# Side-chain swaps in a minibinder against a Klebsiella pneumoniae transporter substrate-binding protein

A tryptophan projects from a strand of the target, a transporter substrate-binding protein from Klebsiella pneumoniae, into a largely hydrophobic site. An 83-residue minibinder lays helix 3 along this site, while helix 1 meets a target helix beside it. All structures here are predicted, and every binding outcome is computed from them rather than measured.

Target sequence: MQTIDIGILLSTEGTYSHLANSTLLGARHALEEINADPAYPFQLRARHINPAGELAAYSEAVSTFIAHGIRHIFGTITSASRKEIIPDLEQHNLLLWYGCPYEGFESCEQVVYLGGCPNQTLLPLLRLALDMFGNRSWLIGSNYVWGWESNRIAREVVEGSGGTVVGEKYLHLRNSNVTELIEAILSTEVDFVLNNLVGETSYAFLRALDEACLRDRRTLAVPTSRDRVLNVSY

Starting binder: MDEERLERLERRFFRRFSRLIRRFRGDDEDELLRASQRLLDESTDEILEEDEDEDEIIPNVGYFFDFALAIYLLARRIRRRLR

Computed backbone of the complex, before any changes:
């Protein structure tokens, strides 16, 4: 019975620690089920390294994985951490299994991109807003996976361009009470709003925004265009 | 965040996902990936229909699911090469 070592490269401290912990739990469940299943005539054994949010520690972790004969790495979360290790992946012919959505414009044979790339409209729309309106943004969305993932990518793009995410808030799916959200946005200096709200919540937001005359502050509100958000305003 | 509720939800998703993986006969990884994403979307919708208070923990479930899928894809690649 062969044992195959795999690496898990996730920061369990900092902003994404709760997501990393859920990711580790998913890995544990999959490993337990695979290792108990006779259809898999091998065992998988995972080694986790926590870089604690330090970019250089990601490269050090890859070196440690190489020293232990590990050729398959599962991780990371941020685009910066993914890009930090690509040279080592290429140099040593390792595979990175990247589960999160990514921002696009990257093609590395050593990265298995399991998450989606936000559709072609999110990134061009965001770039257009940064060019036309300014660098200060609000990110809003419905409180579900695709709302959070879209806004994570948006934050990385805005901050990577030297801009600022002034605020970020989520409303429960189907919650049409947008008053506090409008007040939060109006209390800040913002150039545009990225709107990942869906359904009735999005309609309520857009109507309340129009009534509050946010157009004078050059605010742009847009929904995502993916299949699960069908015809919110279209 | 209620860790016990999160774990129950994650196990519920994992059971659905495991059934999909075991029943999937093809070797087309892109097709499996698309089927898995549809399962996640459908399961998320069902859970929110049943209990709208679960929405704040749905992102954790998504990340749980993505890594489980990644590990299964590797395991299937290894098994395929051994046959």

Each step modifies the reference, the best design so far, and its swaps are carried forward only if the result becomes the new reference.

## R22N, D41N and I57Q

Binder R22 in helix 1 forms a salt bridge with target E33, while D41 in helix 2 and I57 in helix 3 have no stable contacts. With all three swapped, the design is predicted to bind worse. N22 only grazes target E33 and D37, N41 stays free, and Q57 brushes target H18. The lost salt bridge is a plausible cause, though it is not isolated.

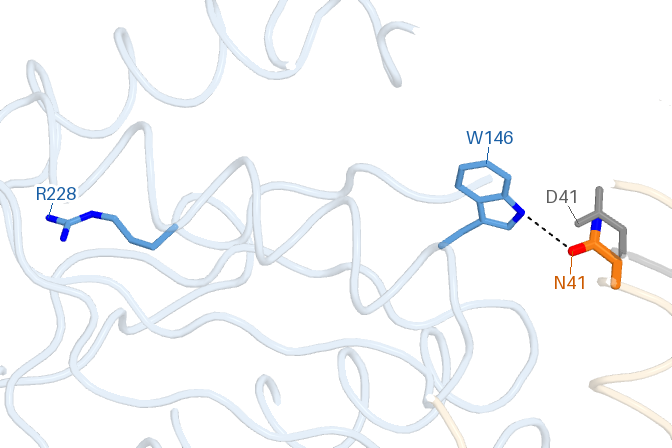
D41N is shown with target W146 and R228, with the old side chain gray, the new one orange and target residues blue. Dashes in these pictures mark polar contacts in a single prediction; a bond that most other predictions lack is treated as absent in the text.

## L74F

Binder L74 in helix 3 rests against target H72, F74 and W97. With phenylalanine, the modelled interface deteriorates. The ring additionally reaches target I4, I6 and L44, but binder L73 loses target W97 and binder I78 loses target I4, suggesting that the added bulk displaces its neighbours.

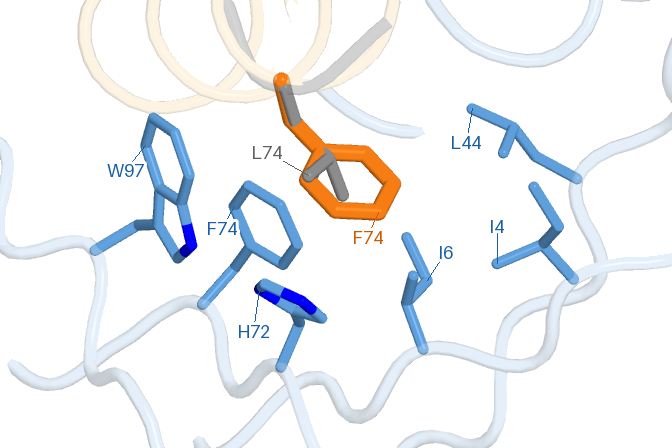
L74F is shown with target I4, I6, L44, H72, F74 and W97.

## L73Y

The adjacent binder residue, L73, touches target W97 and L114. Tyrosine here is predicted to be strongly deleterious. It keeps the same partners, and binder R76 gains target Y40, but binder R77 loses W97. The larger ring may crowd the arginine away from the tryptophan.

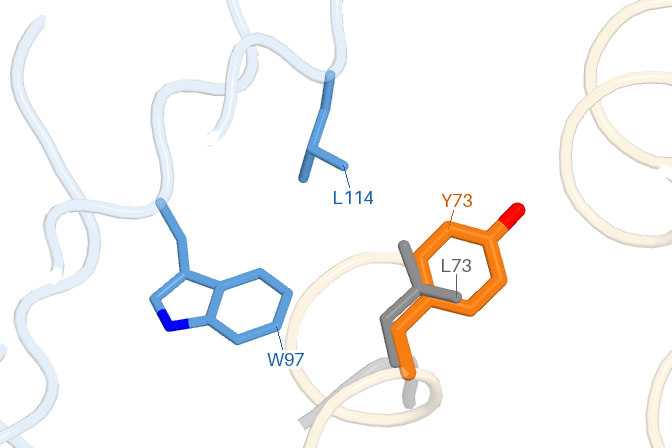
L73Y is shown with target W97 and L114.

## N60M

Binder N60 in helix 3 hydrogen-bonds to target S22 and the H18 backbone. The swap to methionine is predicted to be neutral. M60 lies against H18, and this nonpolar contact may offset the lost bonds.

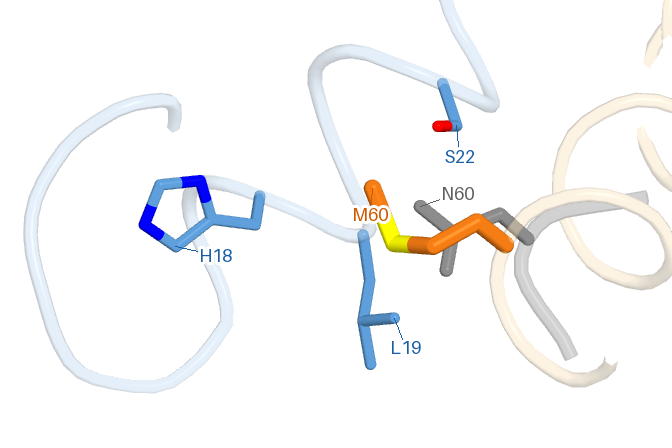
N60M is shown with target H18, L19 and S22.

## D55I

Binder D55, early in helix 3, has no stable target contact. With isoleucine, the modelled interface improves, and this design becomes the reference. I55 meets target Y144, probably giving the aromatic ring a hydrophobic partner that aspartate cannot supply.

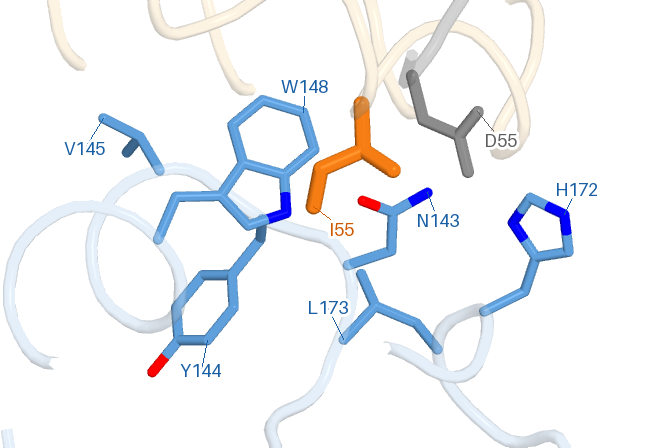
D55I is shown with target Y144, V145, W148 and L173.

## L48R, E52V and R79K

Binder L48 in helix 2 and E52 in helix 3 make no lasting contacts, while R79, late in helix 3, leans on target Y40. Together the swaps are expected to hurt. R48 and V52 remain unengaged, and K79 keeps Y40 while adding contact and a backbone hydrogen bond with target A39. These contacts do not explain the decline.

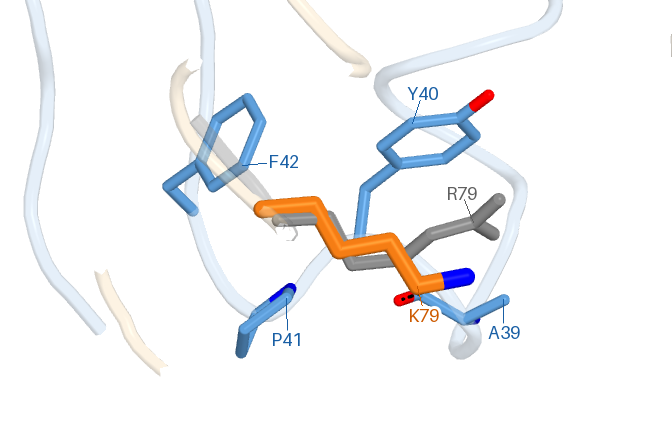
R79K is shown with target A39, Y40, P41 and F42.

## R77I

Binder R77 in helix 3 lies against target W97. The isoleucine variant is predicted to bind far worse. I77 scarcely reaches the tryptophan, which suggests that arginine's length, and perhaps a cation–π interaction, matters here.

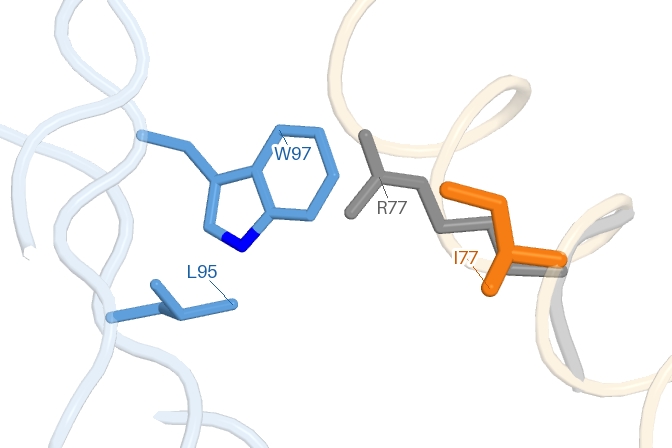
R77I is shown with target L95 and W97.

## L82Q

At the end of helix 3, binder L82 contacts target F42. Glutamine leaves the modelled interface about as good as before. Q82 hydrogen-bonds to target Q2 instead, apparently an even trade for the hydrophobic contact.

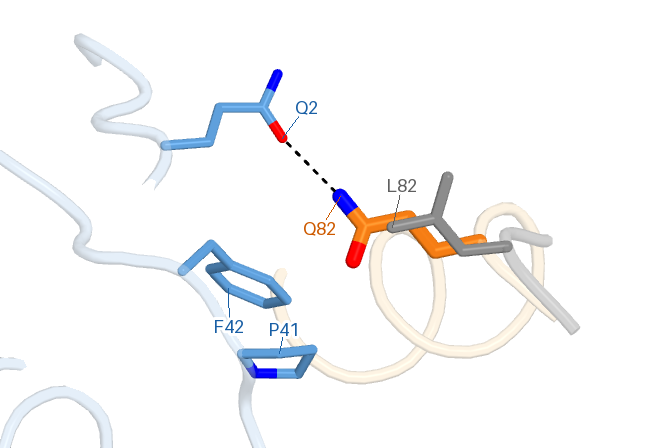
L82Q is shown with target Q2, P41 and F42.

## F64L

Binder F64 in helix 3 covers S22, L25, G26 and H29 on a target helix. Leucine is predicted to be deleterious. It retains only L25 and G26, and binder N60 loses its hydrogen bonds. Since N60M tolerates losing those bonds, reduced coverage of the helix is the likelier cause.

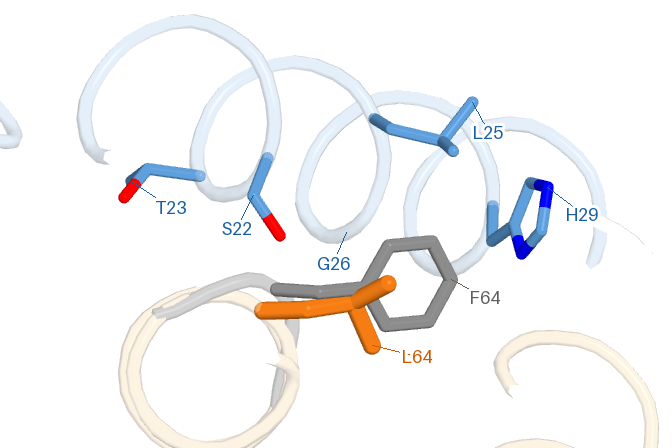
F64L is shown with target S22, L25, G26 and H29.

## R22L, P59L and A68I

Binder R22 pairs with target E33; in helix 3, P59 brushes target L19 and V145, and A68 sits against target G26. After these swaps the modelled interface deteriorates sharply. L22 forfeits the salt bridge, L59 only grazes target Y144, and I68 stays on G26. Binder N60 loses its hydrogen bonds and F64 loses target L25, although N60 and Y63 find new contacts. Lost charge pairing and crowding at G26 may both contribute.

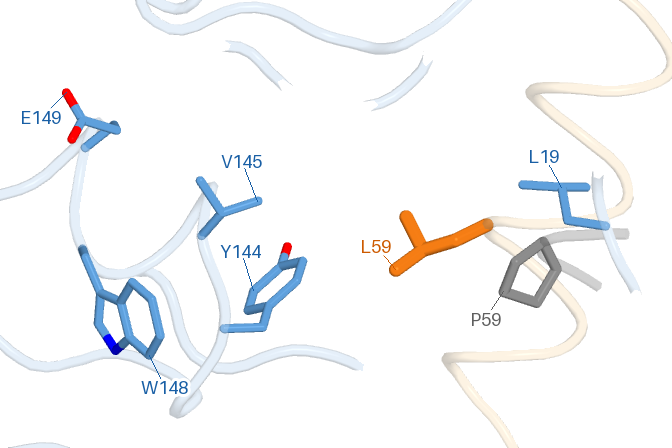
P59L is shown with target L19, Y144 and V145.

## I21V

Binder I21 in helix 1 makes only glancing contact with target Y40. The valine variant is predicted to bind about as well as the reference. V21 has no stable contact, so the original one probably contributes little.

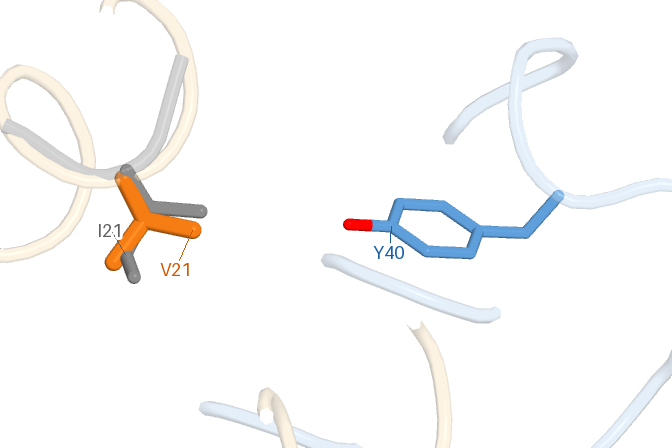
I21V is shown with target Y40.

## F14D, I71T and R77H

Binder F14 in helix 1 covers target H29, A30 and E33. In helix 3, I71 nestles among target A27, A30, L31 and F74, and R77 meets target W97. The combination is expected to hurt greatly. The binder shifts: D14 keeps only H29, now with a hydrogen bond, T71 loses A27, and H77 retains W97 while binder A70 loses it. Polar groups on hydrophobic surfaces are a likely cause, but no swap is isolated.

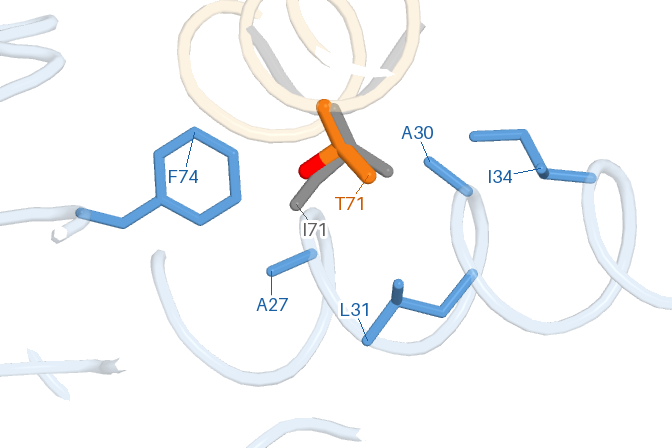
I71T is shown with target A27, A30, L31 and F74, with the old binder laid onto the new pose.

## E10K

Binder E10 in helix 1 hydrogen-bonds to target S22. Reversing its charge is predicted to be neutral. K10 also bonds to S22, presumably because a serine hydroxyl can either donate or accept a hydrogen bond.

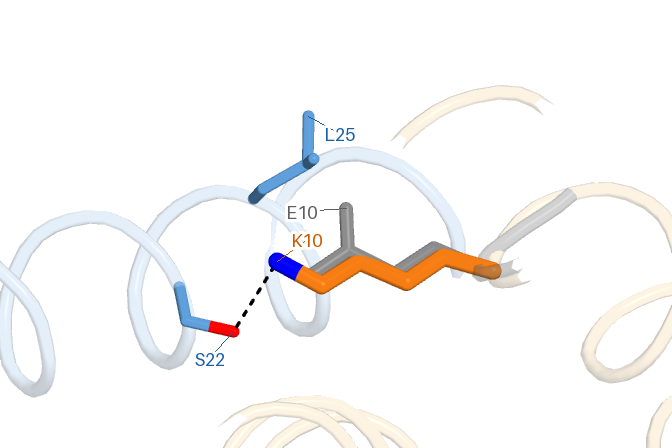
E10K is shown with target S22 and L25, with the old binder laid onto the new pose.

## Q37H, Y63F and F67Y

Binder Q37 in helix 2 has no stable contact. In helix 3, Y63 touches target L19 and C100, and F67 sits among target L10, T23, F74, G75 and G99. The variant is predicted to bind better and becomes the reference, with D55I retained.

H37 hydrogen-bonds to the target L114 backbone and touches G116, while F63 adds target I77 and W146. Y67 exchanges target L10 for Y98 and hydrogen-bonds to the backbone of T76 and G99. Removing a hydroxyl from hydrophobic surroundings and adding polar groups beside backbone could each help, but their shares cannot be separated.

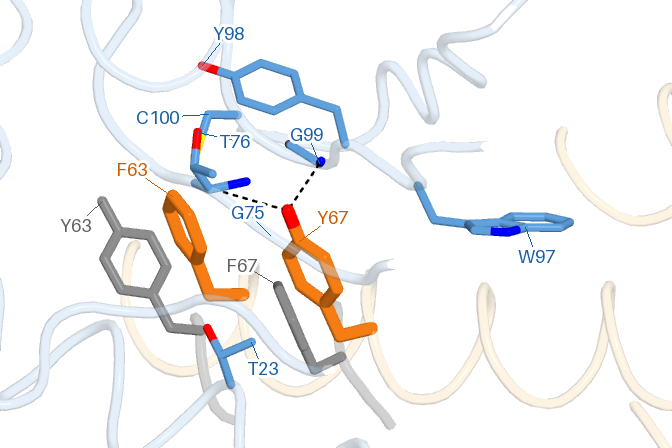
F67Y and Y63F are shown with target T23, T76, Y98, G99 and C100.

## D53T, F64A and Y72F

In helix 3, binder D53 forms a salt bridge with target R174, and F64 spans target S22, L25, G26 and H29. Binder Y72 touches target A30 and I34 and hydrogen-bonds to E33. With the three swaps, the modelled interface deteriorates. T53 hardly reaches R174, A64 keeps only S22, and F72 contacts E33 without the bond. Binder F14 also loses A30 and E33. Removing the ring at position 64 probably contributes, as with F64L.

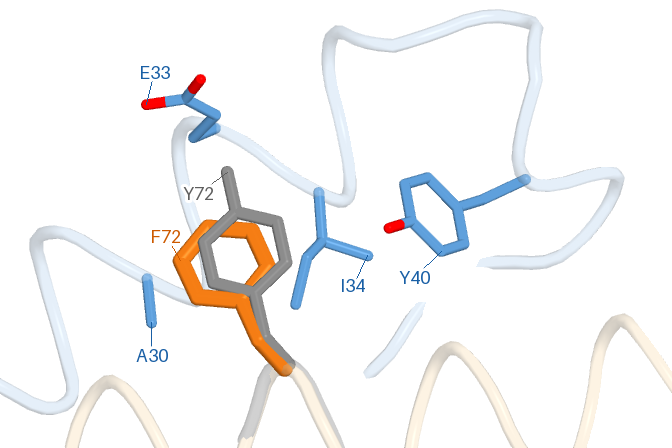
Y72F is shown with target A30, E33, I34 and Y40.

## L48Y, Y72I and L82I

In this reference, binder L48 touches target Y234, binder Y72 engages target A30, E33 and I34, and binder L82 meets target F42. These swaps are predicted to be strongly deleterious. Y48 moves to target L173, I82 contacts target P41 and F42, and I72 keeps only A30. Binder S18 also loses its hydrogen bond to E33. A weakened network around E33 is a plausible explanation, although the other swaps may share responsibility.

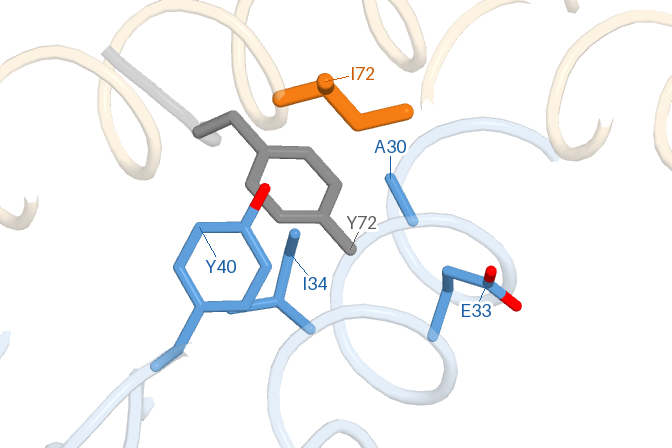
Y72I is shown with target A30, E33, I34 and Y40.

## P59A, N60A and D66N

In helix 3, binder P59 now rests on target V145 and W146, N60 bonds to target H18 and S22, and D66 skims the target loops around G99 and G116. The variant is predicted to bind worse. A59 keeps only W146, A60 makes faint contacts, and N66 gains a hydrogen bond to the G99 backbone. Binder L48 and I55 lose target Y234. Unlike methionine at position 60, the alanines may be too small to replace what they remove.

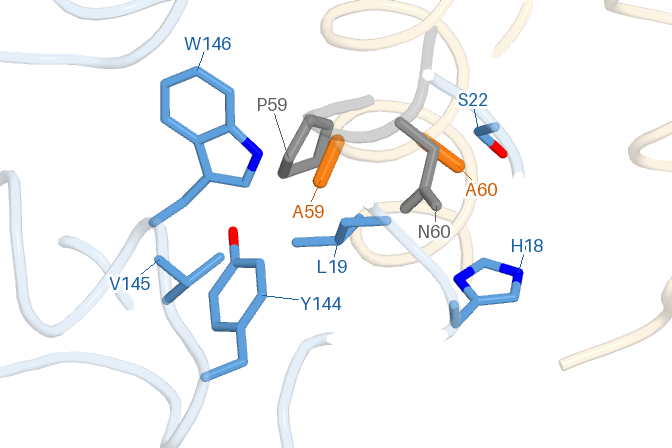
P59A and N60A are shown with target H18, S22, V145 and W146.

## D53T

Binder D53, the salt-bridge partner of target R174, is now swapped alone. Threonine is expected neither to help nor to hurt. T53 stays against R174 with a hydrogen bond, which seemingly substitutes for the charge pair. This points toward F64A, Y72F or both as the source of the decline when they accompany D53T.

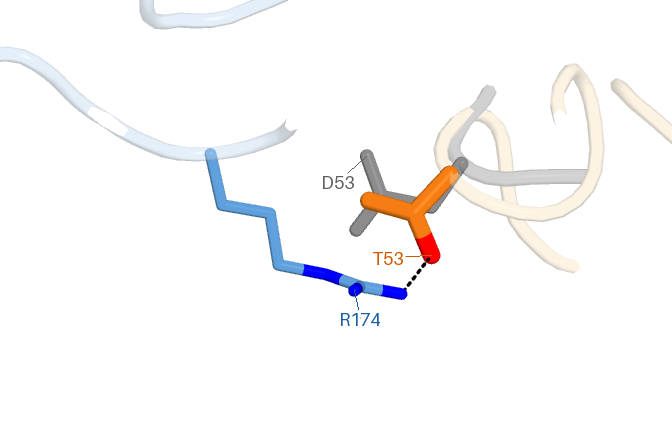
D53T is shown with target R174.

## The design with Q37H, D55I, Y63F and F67Y

The best design carries these four swaps. It is predicted to bind far better than the start, and its interface is modelled with confidence. In this complex, binder I55 lies against target V198 and Y234 rather than Y144.

Final binder: MDEERLERLERRFFRRFSRLIRRFRGDDEDELLRASHRLLDESTDEILEEDEDEIEIIPNVGFFFDYALAIYLLARRIRRRLR

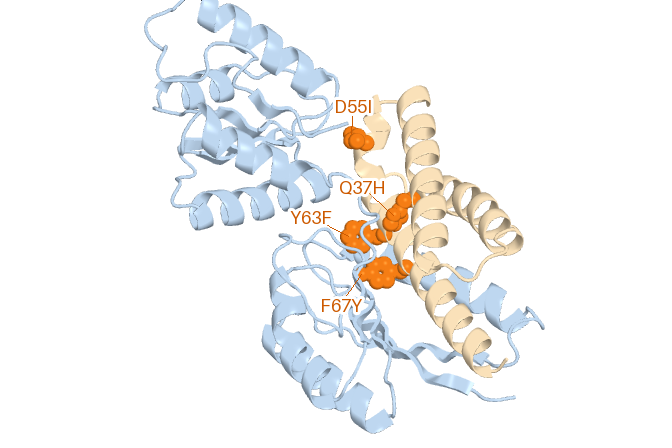
The final complex shows the target in pale blue, the binder in pale orange, and side chains that differ from the start as orange spheres.

## What the target wants from a binder

The predictions favor a closely fitted, mostly hydrophobic helix 3. Around target W97, they prefer leucines at binder positions 73 and 74 and a long arginine at 77. Along the target helix, they favor phenylalanine at 64 and, on evidence from combined swaps, nonpolar F14 and I71, a small A68, and R22 and Y72 as polar partners for target E33. The predicted gains come from a hydrophobic side chain at 55 and from H37, F63 and Y67 as a group.

Binder positions 10, 21, 53, 60 and 82 tolerate the single swaps tried. The predictions disfavor aromatic bulk at 73 or 74, shorter side chains at 64 or 77, and combinations that put polar groups on hydrophobic surfaces or strip target E33 of its partners.